User: The target is a DUF1289 domain-containing protein from Burkholderiales.

Target sequence: MSDWGALVLQRLQGEIAALAPGEPVPTPCNSVCRIDPATGWCEGCLRTLDEIAAWRSLDGEARLAVWRELGGRAERPAGGGGPA

Starting minibinder: SYRRLVRRMRRDFKRIIKHFKPGSKLERRVTRAFDKFMNLMTGSASEDAKKLEKLINEMMKLHAKVAGKPDDADSVLAIILFLQLNLVKIKAFQ

Predicted structure:
Amino acid sequence: MSDWGALVLQRLQGEIAALAPGEPVPTPCNSVCRIDPATGWCEGCLRTLDEIAAWRSLDGEARLAVWRELGGRAERPAGGGGPA
Amino acid sequence: SYRRLVRRMRRDFKRIIKHFKPGSKLERRVTRAFDKFMNLMTGSASEDAKKLEKLINEMMKLHAKVAGKPDDADSVLAIILFLQLNLVKIKAFQ
């Protein structure tokens, strides 16, 4: 698990889990502007570019759904399951 | 092929730019910068990579200028990451 993946999980389990209903959902962005070409995810926030681009038009439920997906990505690194 | 990479880059840019606020100054600024880069491409992977690095630096400066507007910052970030992915692909032709 990368240092940035650990940060995503910390924010999900703390800041995001503590949101009141209707409270604005903070951006996952942490100003790490690098893409991992193997996964297609931002190295800092673990979003795909389409998820980042769409963020402005997502409602709160959709933004929370993205956060939950990021938690799964942080816990389950890409490249699982392939045979040697 | 390099030519197929260039065609996909144009198509993918159009898909990403559609998420920008329609008709905004930011949309126009980013579109102009990208179109200028595409028109300056020579077909030389090493020359094109250097030009793309300059565009990425330009977009990082723009990202810093819009950091106080989270929606605009995410829009520019998506472009930066898109350009970085294509930089990797262009460098593979060197």

None of these binders has been made or assayed, so every structure and binding effect here is a prediction.

What does D74->E/S75->D do in the binder's fourth helix?

Reply: The variant is predicted to bind better and becomes the parent. E74 keeps the salt bridge to the target's R47 and the contact with W55, loses I52 and adds a hydrogen bond to T27. At position 75, a hydrogen bond to the target's R56 becomes a salt bridge, and the binder's D71 also pairs with that arginine. More negative charge around R56 plausibly helps, though the two replacements cannot be credited separately.

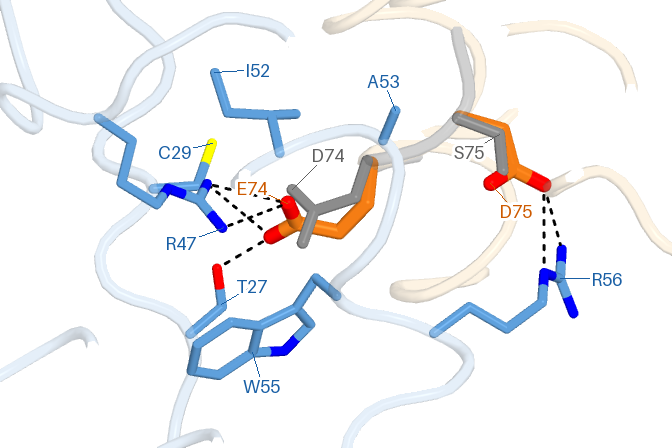
D74->E/S75->D near the target's T27, R47, W55 and R56, with old side chains gray, new ones orange and target residues blue. Dashes in these pictures mark polar contacts in a single prediction; some don't hold up in repeat predictions, and the text doesn't count them.

User: What about L77->Q, further along that helix?

Reply: Predicted binding is worse, so the parent stays. Leucine rests against the target's C33 and I52. Glutamine keeps both and reaches C29, but makes no hydrogen bond to the target. A polar amide may be paying to shed water with little in return.

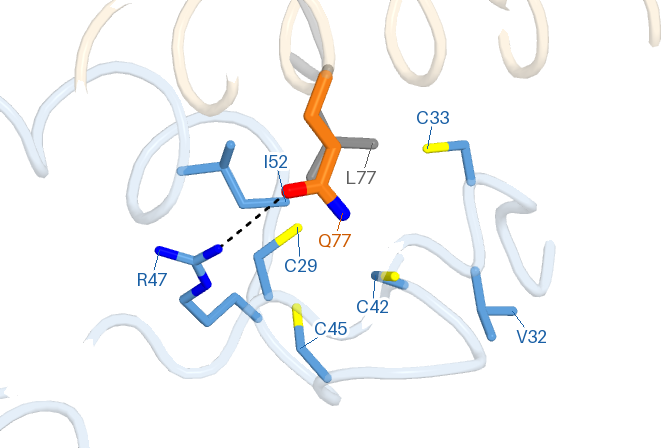
L77->Q among the target's C29, C33, R47 and I52.

User: And D71->G/E74->D?

Reply: This pair is also predicted to bind worse and is dropped. In the loop before helix 4, D71 lies against the target's R56 and forms a salt bridge with it, whereas glycine only grazes it. D74 retains the glutamate's contacts with the target's T27, R47 and W55 and regains I52, which makes the missing loop charge the likelier cause.

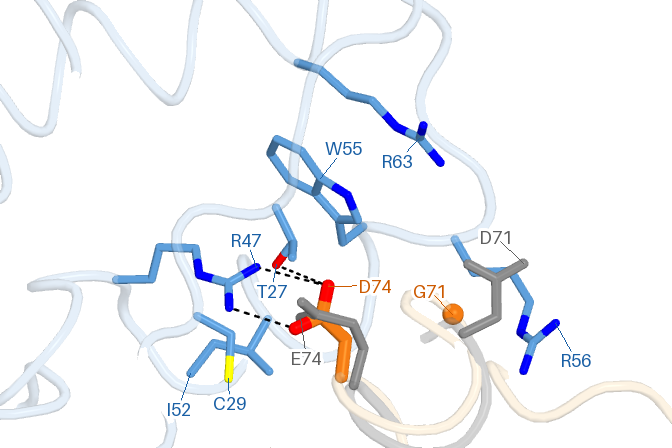
D71->G/E74->D with the target's T27, R47, W55 and R56.

User: What happens with D71->G alone?

Reply: It too is predicted to bind worse than the parent, which is retained. The salt bridge to the target's R56 again gives way to a glancing contact. Removing this aspartate is therefore enough to hurt in this background, perhaps through both the lost charge and a floppier loop.

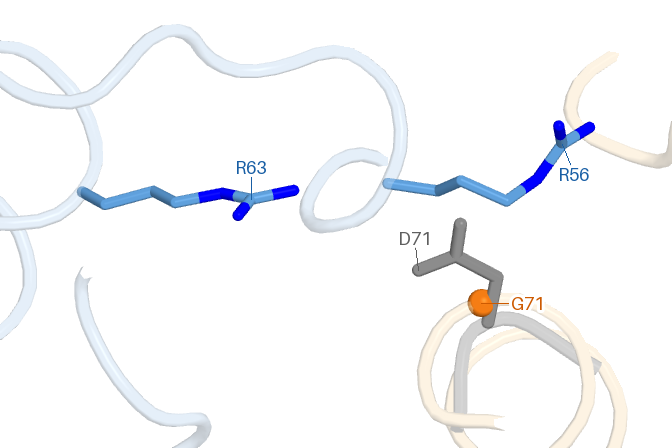
D71->G beside the target's R56 and R63.

User: How does A73->K fare, near the start of helix 4?

Reply: Predicted binding is about the same, and the replacement is not kept. Alanine has no steady contact with the target, while lysine reaches far enough to hydrogen-bond to its S31. That bond may gain little over the ones both partners could make with water.

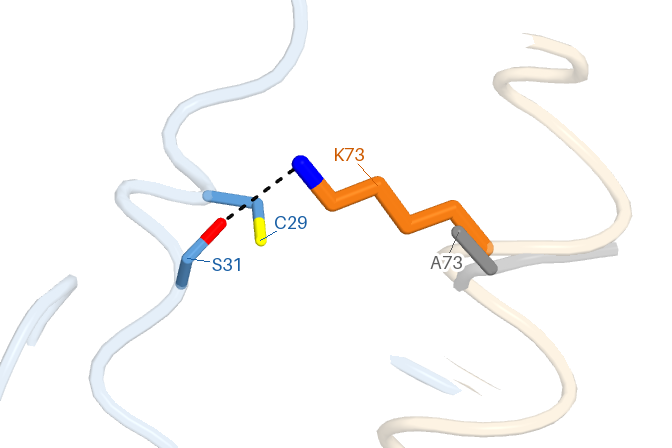
A73->K near the target's C29 and S31.

User: And F82->L, in the same helix?

Reply: The prediction is essentially unchanged, as is the parent. Leucine meets the target's L49 just as phenylalanine does, while the binder's I16 picks up the target's A53 and the binder's L81 picks up L49. A hydrophobic side chain seems sufficient here, with no need for a ring.

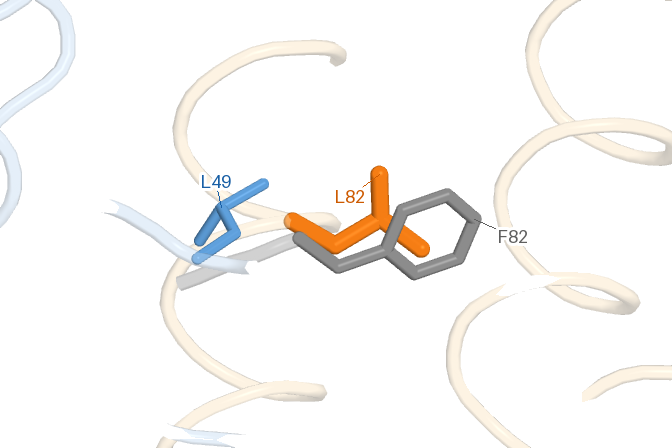
F82->L against the target's L49.

User: What if D71->G/A73->K/E74->D are combined?

Reply: Together they are predicted to bind better, and all three enter the new parent. G71 gives up the salt bridge to the target's R56, and D74 holds T27, R47 and W55 as glutamate does. K73 now lies against the target's C29. Elsewhere, the binder's H63 gains the target's S31, and its L81 loses C33.

Adding lysine thus turns the unfavorable D71->G/E74->D pair into a predicted gain, although lysine alone is neutral. The glycine loop may let this end of the helix settle differently, but the contacts do not establish that.

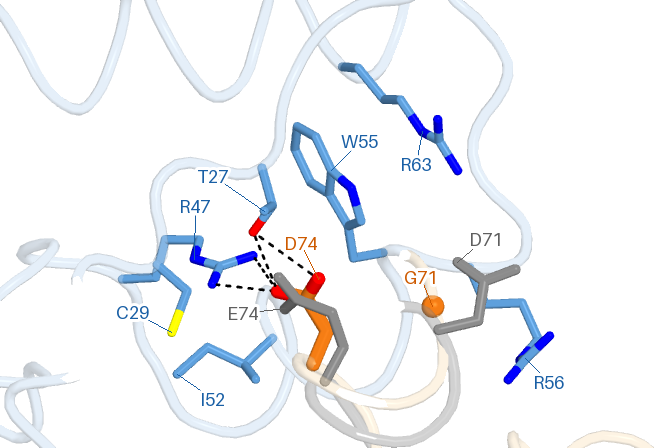
The D71->G and E74->D replacements with the target's T27, C29, R47, W55 and R56.

User: What does L77->Q do on this parent?

Reply: Here it is predicted to bind better, and it is carried forward. Glutamine preserves leucine's contacts with the target's C29, C33 and I52 and adds a hydrogen bond to R47. The binder's L81 regains C33 and loses R34, while its I80 slips away from C33. The R47 bond is absent in the earlier L77->Q variant, which suggests that the amide pays off only when its surroundings give it a partner.

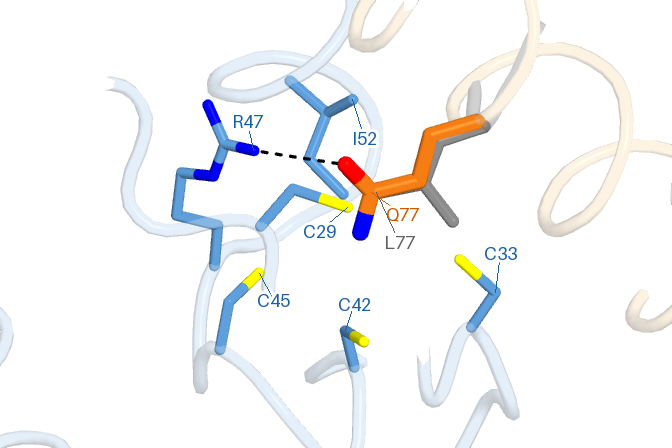
L77->Q with the target's C29, C33, R47 and I52.

User: What about H19->N/P22->K, in helix 1 and the following loop?

Reply: There is no clear change in predicted binding, so neither is adopted. H19 touches the target's A53 and A54 and hydrogen-bonds to the A53 backbone, whereas asparagine keeps only the contact with A53. Position 22 has no lasting target contact as proline or lysine. The histidine's extra interactions appear dispensable.

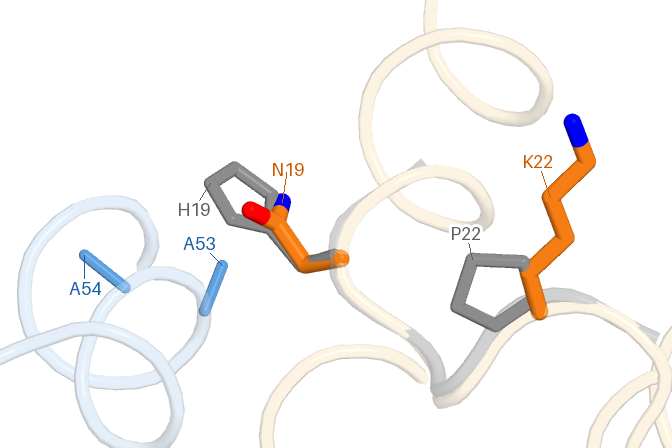
H19->N/P22->K, with the target's A53 and A54.

User: And D75->E/F82->Y, both in helix 4?

Reply: This variant is predicted to bind far worse and is discarded. E75 keeps the salt bridge to the target's R56 and also leans against it, and Y82 still meets L49. The binder's I80 and L81 even regain the target's C33 and R34, respectively, so the contacts do not explain the drop. The longer acid might fit poorly, or the tyrosine hydroxyl might be unwelcome in a hydrophobic spot.

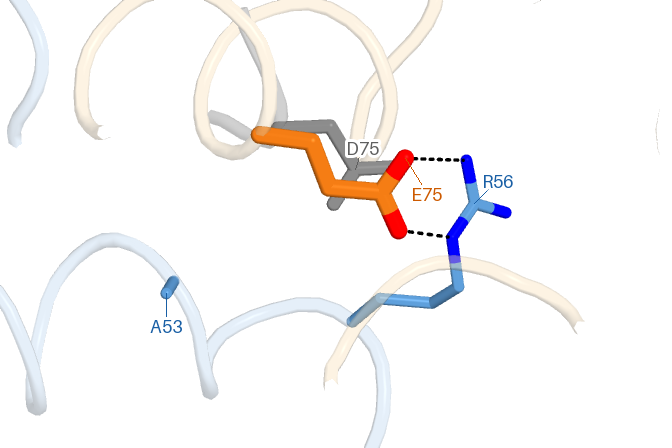
D75->E beside the target's A53 and R56.

User: Does K61->D, in helix 3, make a difference?

Reply: Predicted binding stays about level, and the parent keeps its lysine. Neither side chain makes a steady contact with the target, which probably explains why reversing the charge matters so little.

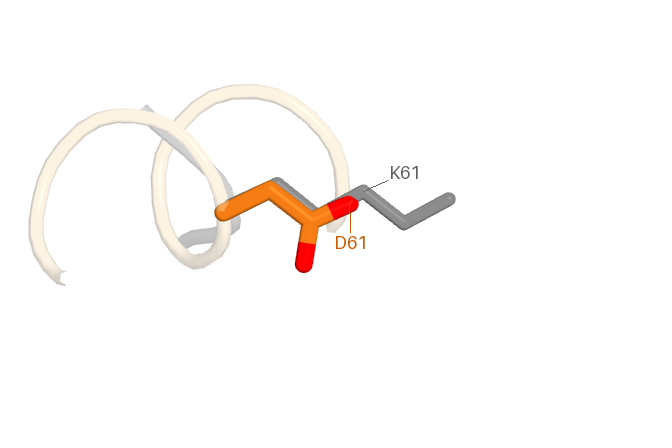
K61->D, with no target residue close enough to be drawn.

User: What comes of D75->E/Q77->Y/L81->A?

Reply: The prediction is far worse binding, and the parent stands. E75 still pairs with the target's R56. Y77 adds contacts with S31 and V32, including a hydrogen bond to the V32 backbone, but forfeits glutamine's bond to R47. Where leucine at 81 spans the target's C33, I35 and C42, alanine reaches only I35.

The binder's H63 also loses the target's S31 and C33, and its H19 loses the A53 backbone bond, though its I80 gains C33. A cavity at 81 and extra bulk at 77 could both contribute, and D75->E is shared with the earlier large drop. None is isolated as the cause.

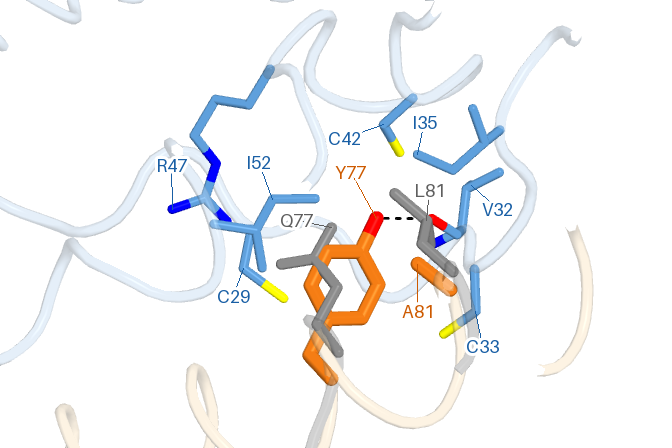
Q77->Y and L81->A among the target's V32, C33, I35, C42 and R47.

User: How about pairing H19->N/K61->D?

Reply: The pair is predicted to bind much like the parent and is not taken up. N19 again touches the target's A53 without histidine's backbone bond or A54 contact, and D61 has no steady partner on the target. The binder's I16 also loses the target's L49, suggesting that helix 1 tolerates some loosening.

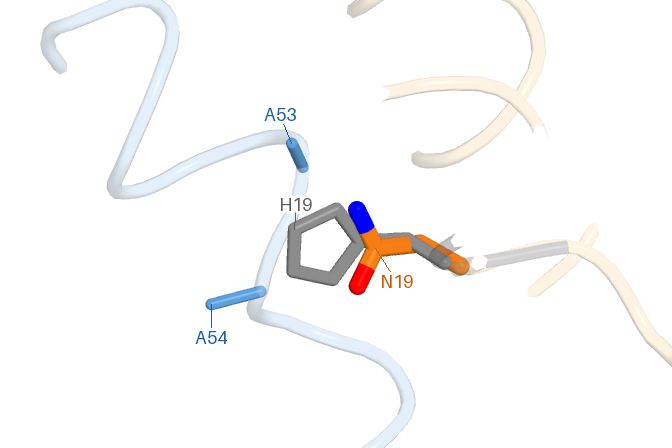
H19->N next to the target's A53 and A54.

User: And I16->M/K21->P/I80->Q, in helix 1, the next loop and helix 4?

Reply: Binding is predicted to be far worse, so all three are left behind. M16 meets the target's L49 as isoleucine does. P21 sits against R56 and Q80 against C33, target residues their predecessors only brush. The binder's L81 gains the target's R34, but its R15 loses the salt bridge to D50. That loss could matter, as could a stiffened loop or a polar group at 80, but their effects cannot be separated.

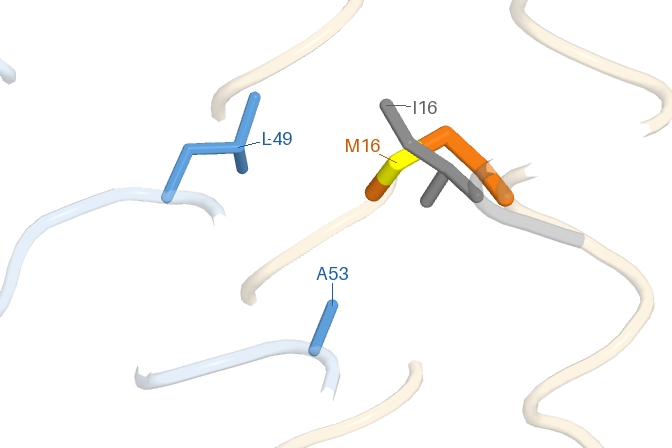
I16->M beside the target's L49 and A53.

User: What does E27->K do in the binder's helix 2?

Reply: It leaves predicted binding about where it is, and is not retained. Neither glutamate nor lysine engages the target steadily, so this looks like another charge reversal with little bearing on the interface.

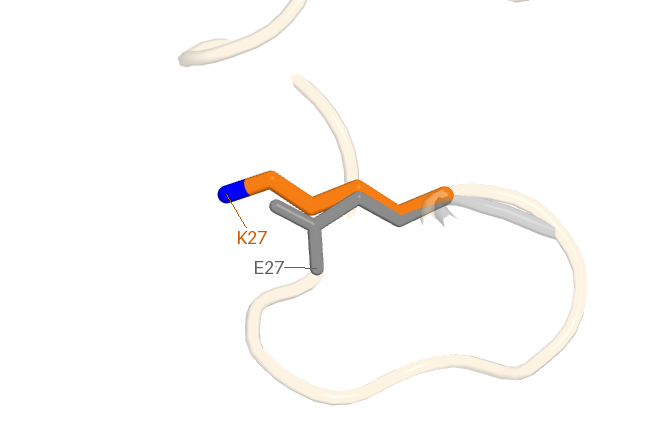
E27->K, with no target residue near enough to show.

User: And F20->L/Q77->E?

Reply: This variant is predicted to bind worse, leaving the parent in place. In the loop after helix 1, F20 skims the target's R56, while leucine has no steady target contact. E77 keeps C29, C33 and I52 and turns the hydrogen bond with R47 into a salt bridge, and the binder's I80 gains C33. A charge costs more to strip of water than an amide, and the binder's D74 already pairs with R47, so the extra acid may not pay. F20->L could also be responsible.

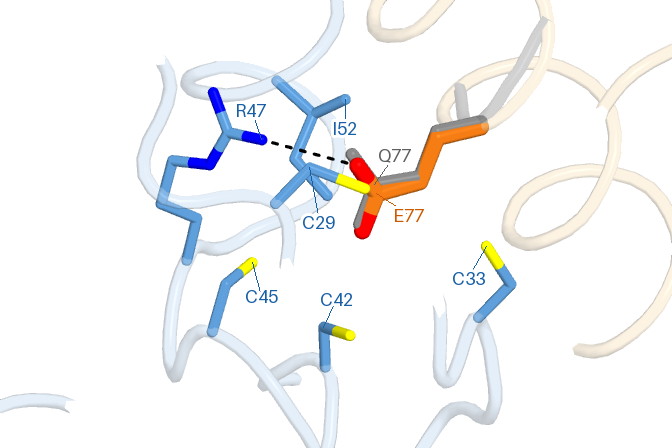
Q77->E among the target's C29, C33, R47 and I52.

User: Which design comes out best overall?

Reply: The one carrying D71->G/A73->K/S75->D/L77->Q, with position 74 back at its original aspartate. It is predicted to bind far better than the start, and its interface is modelled with confidence.

Final sequence: SYRRLVRRMRRDFKRIIKHFKPGSKLERRVTRAFDKFMNLMTGSASEDAKKLEKLINEMMKLHAKVAGKPGDKDDVQAIILFLQLNLVKIKAFQ

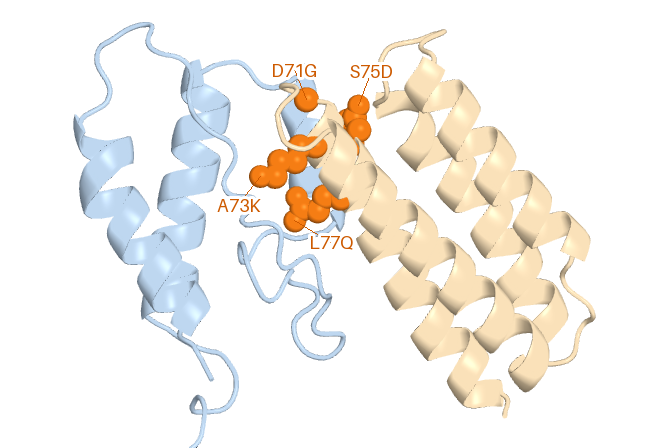
The final complex, with the target pale blue, the binder pale orange and side chains that differ from the start as orange spheres.

User: So what does this target want from a binder?

Reply: The predictions favor an interface carried by helix 4, with acids at its beginning to meet the target's arginines: D72 and D75 for R56, and D74 for R47. Glycine at 71 and lysine at 73, which lies against the target's C29 and bonds to its backbone, are favored as a package with D74. In that setting, position 77 suits a neutral glutamine that fits against the target's C29, C33 and I52 while hydrogen-bonding to R47.

Further along, the modelled interface is largely hydrophobic. The binder's A78 meets the target's I52 and A53, L81 covers C33, I35 and C42, phenylalanine or leucine at 82 meets L49, and L85 meets I35. The binder's Q84 adds hydrogen bonds to the C33 and I35 backbone. From the side, its R15 pairs with the target's D50, and its M60 and H63 touch C33. Binder positions 19, 22, 27 and 61 tolerate the replacements tried.

The predictions argue against G71 without K73, and against Q77 where it finds no hydrogen-bond partner. They also disfavor the combinations that lengthen D75 to glutamate, put tyrosine at 77 or 82, shrink L81, charge position 77 or bring in I16->M/K21->P/I80->Q, although those warnings apply to the groups as tried and not to any single replacement.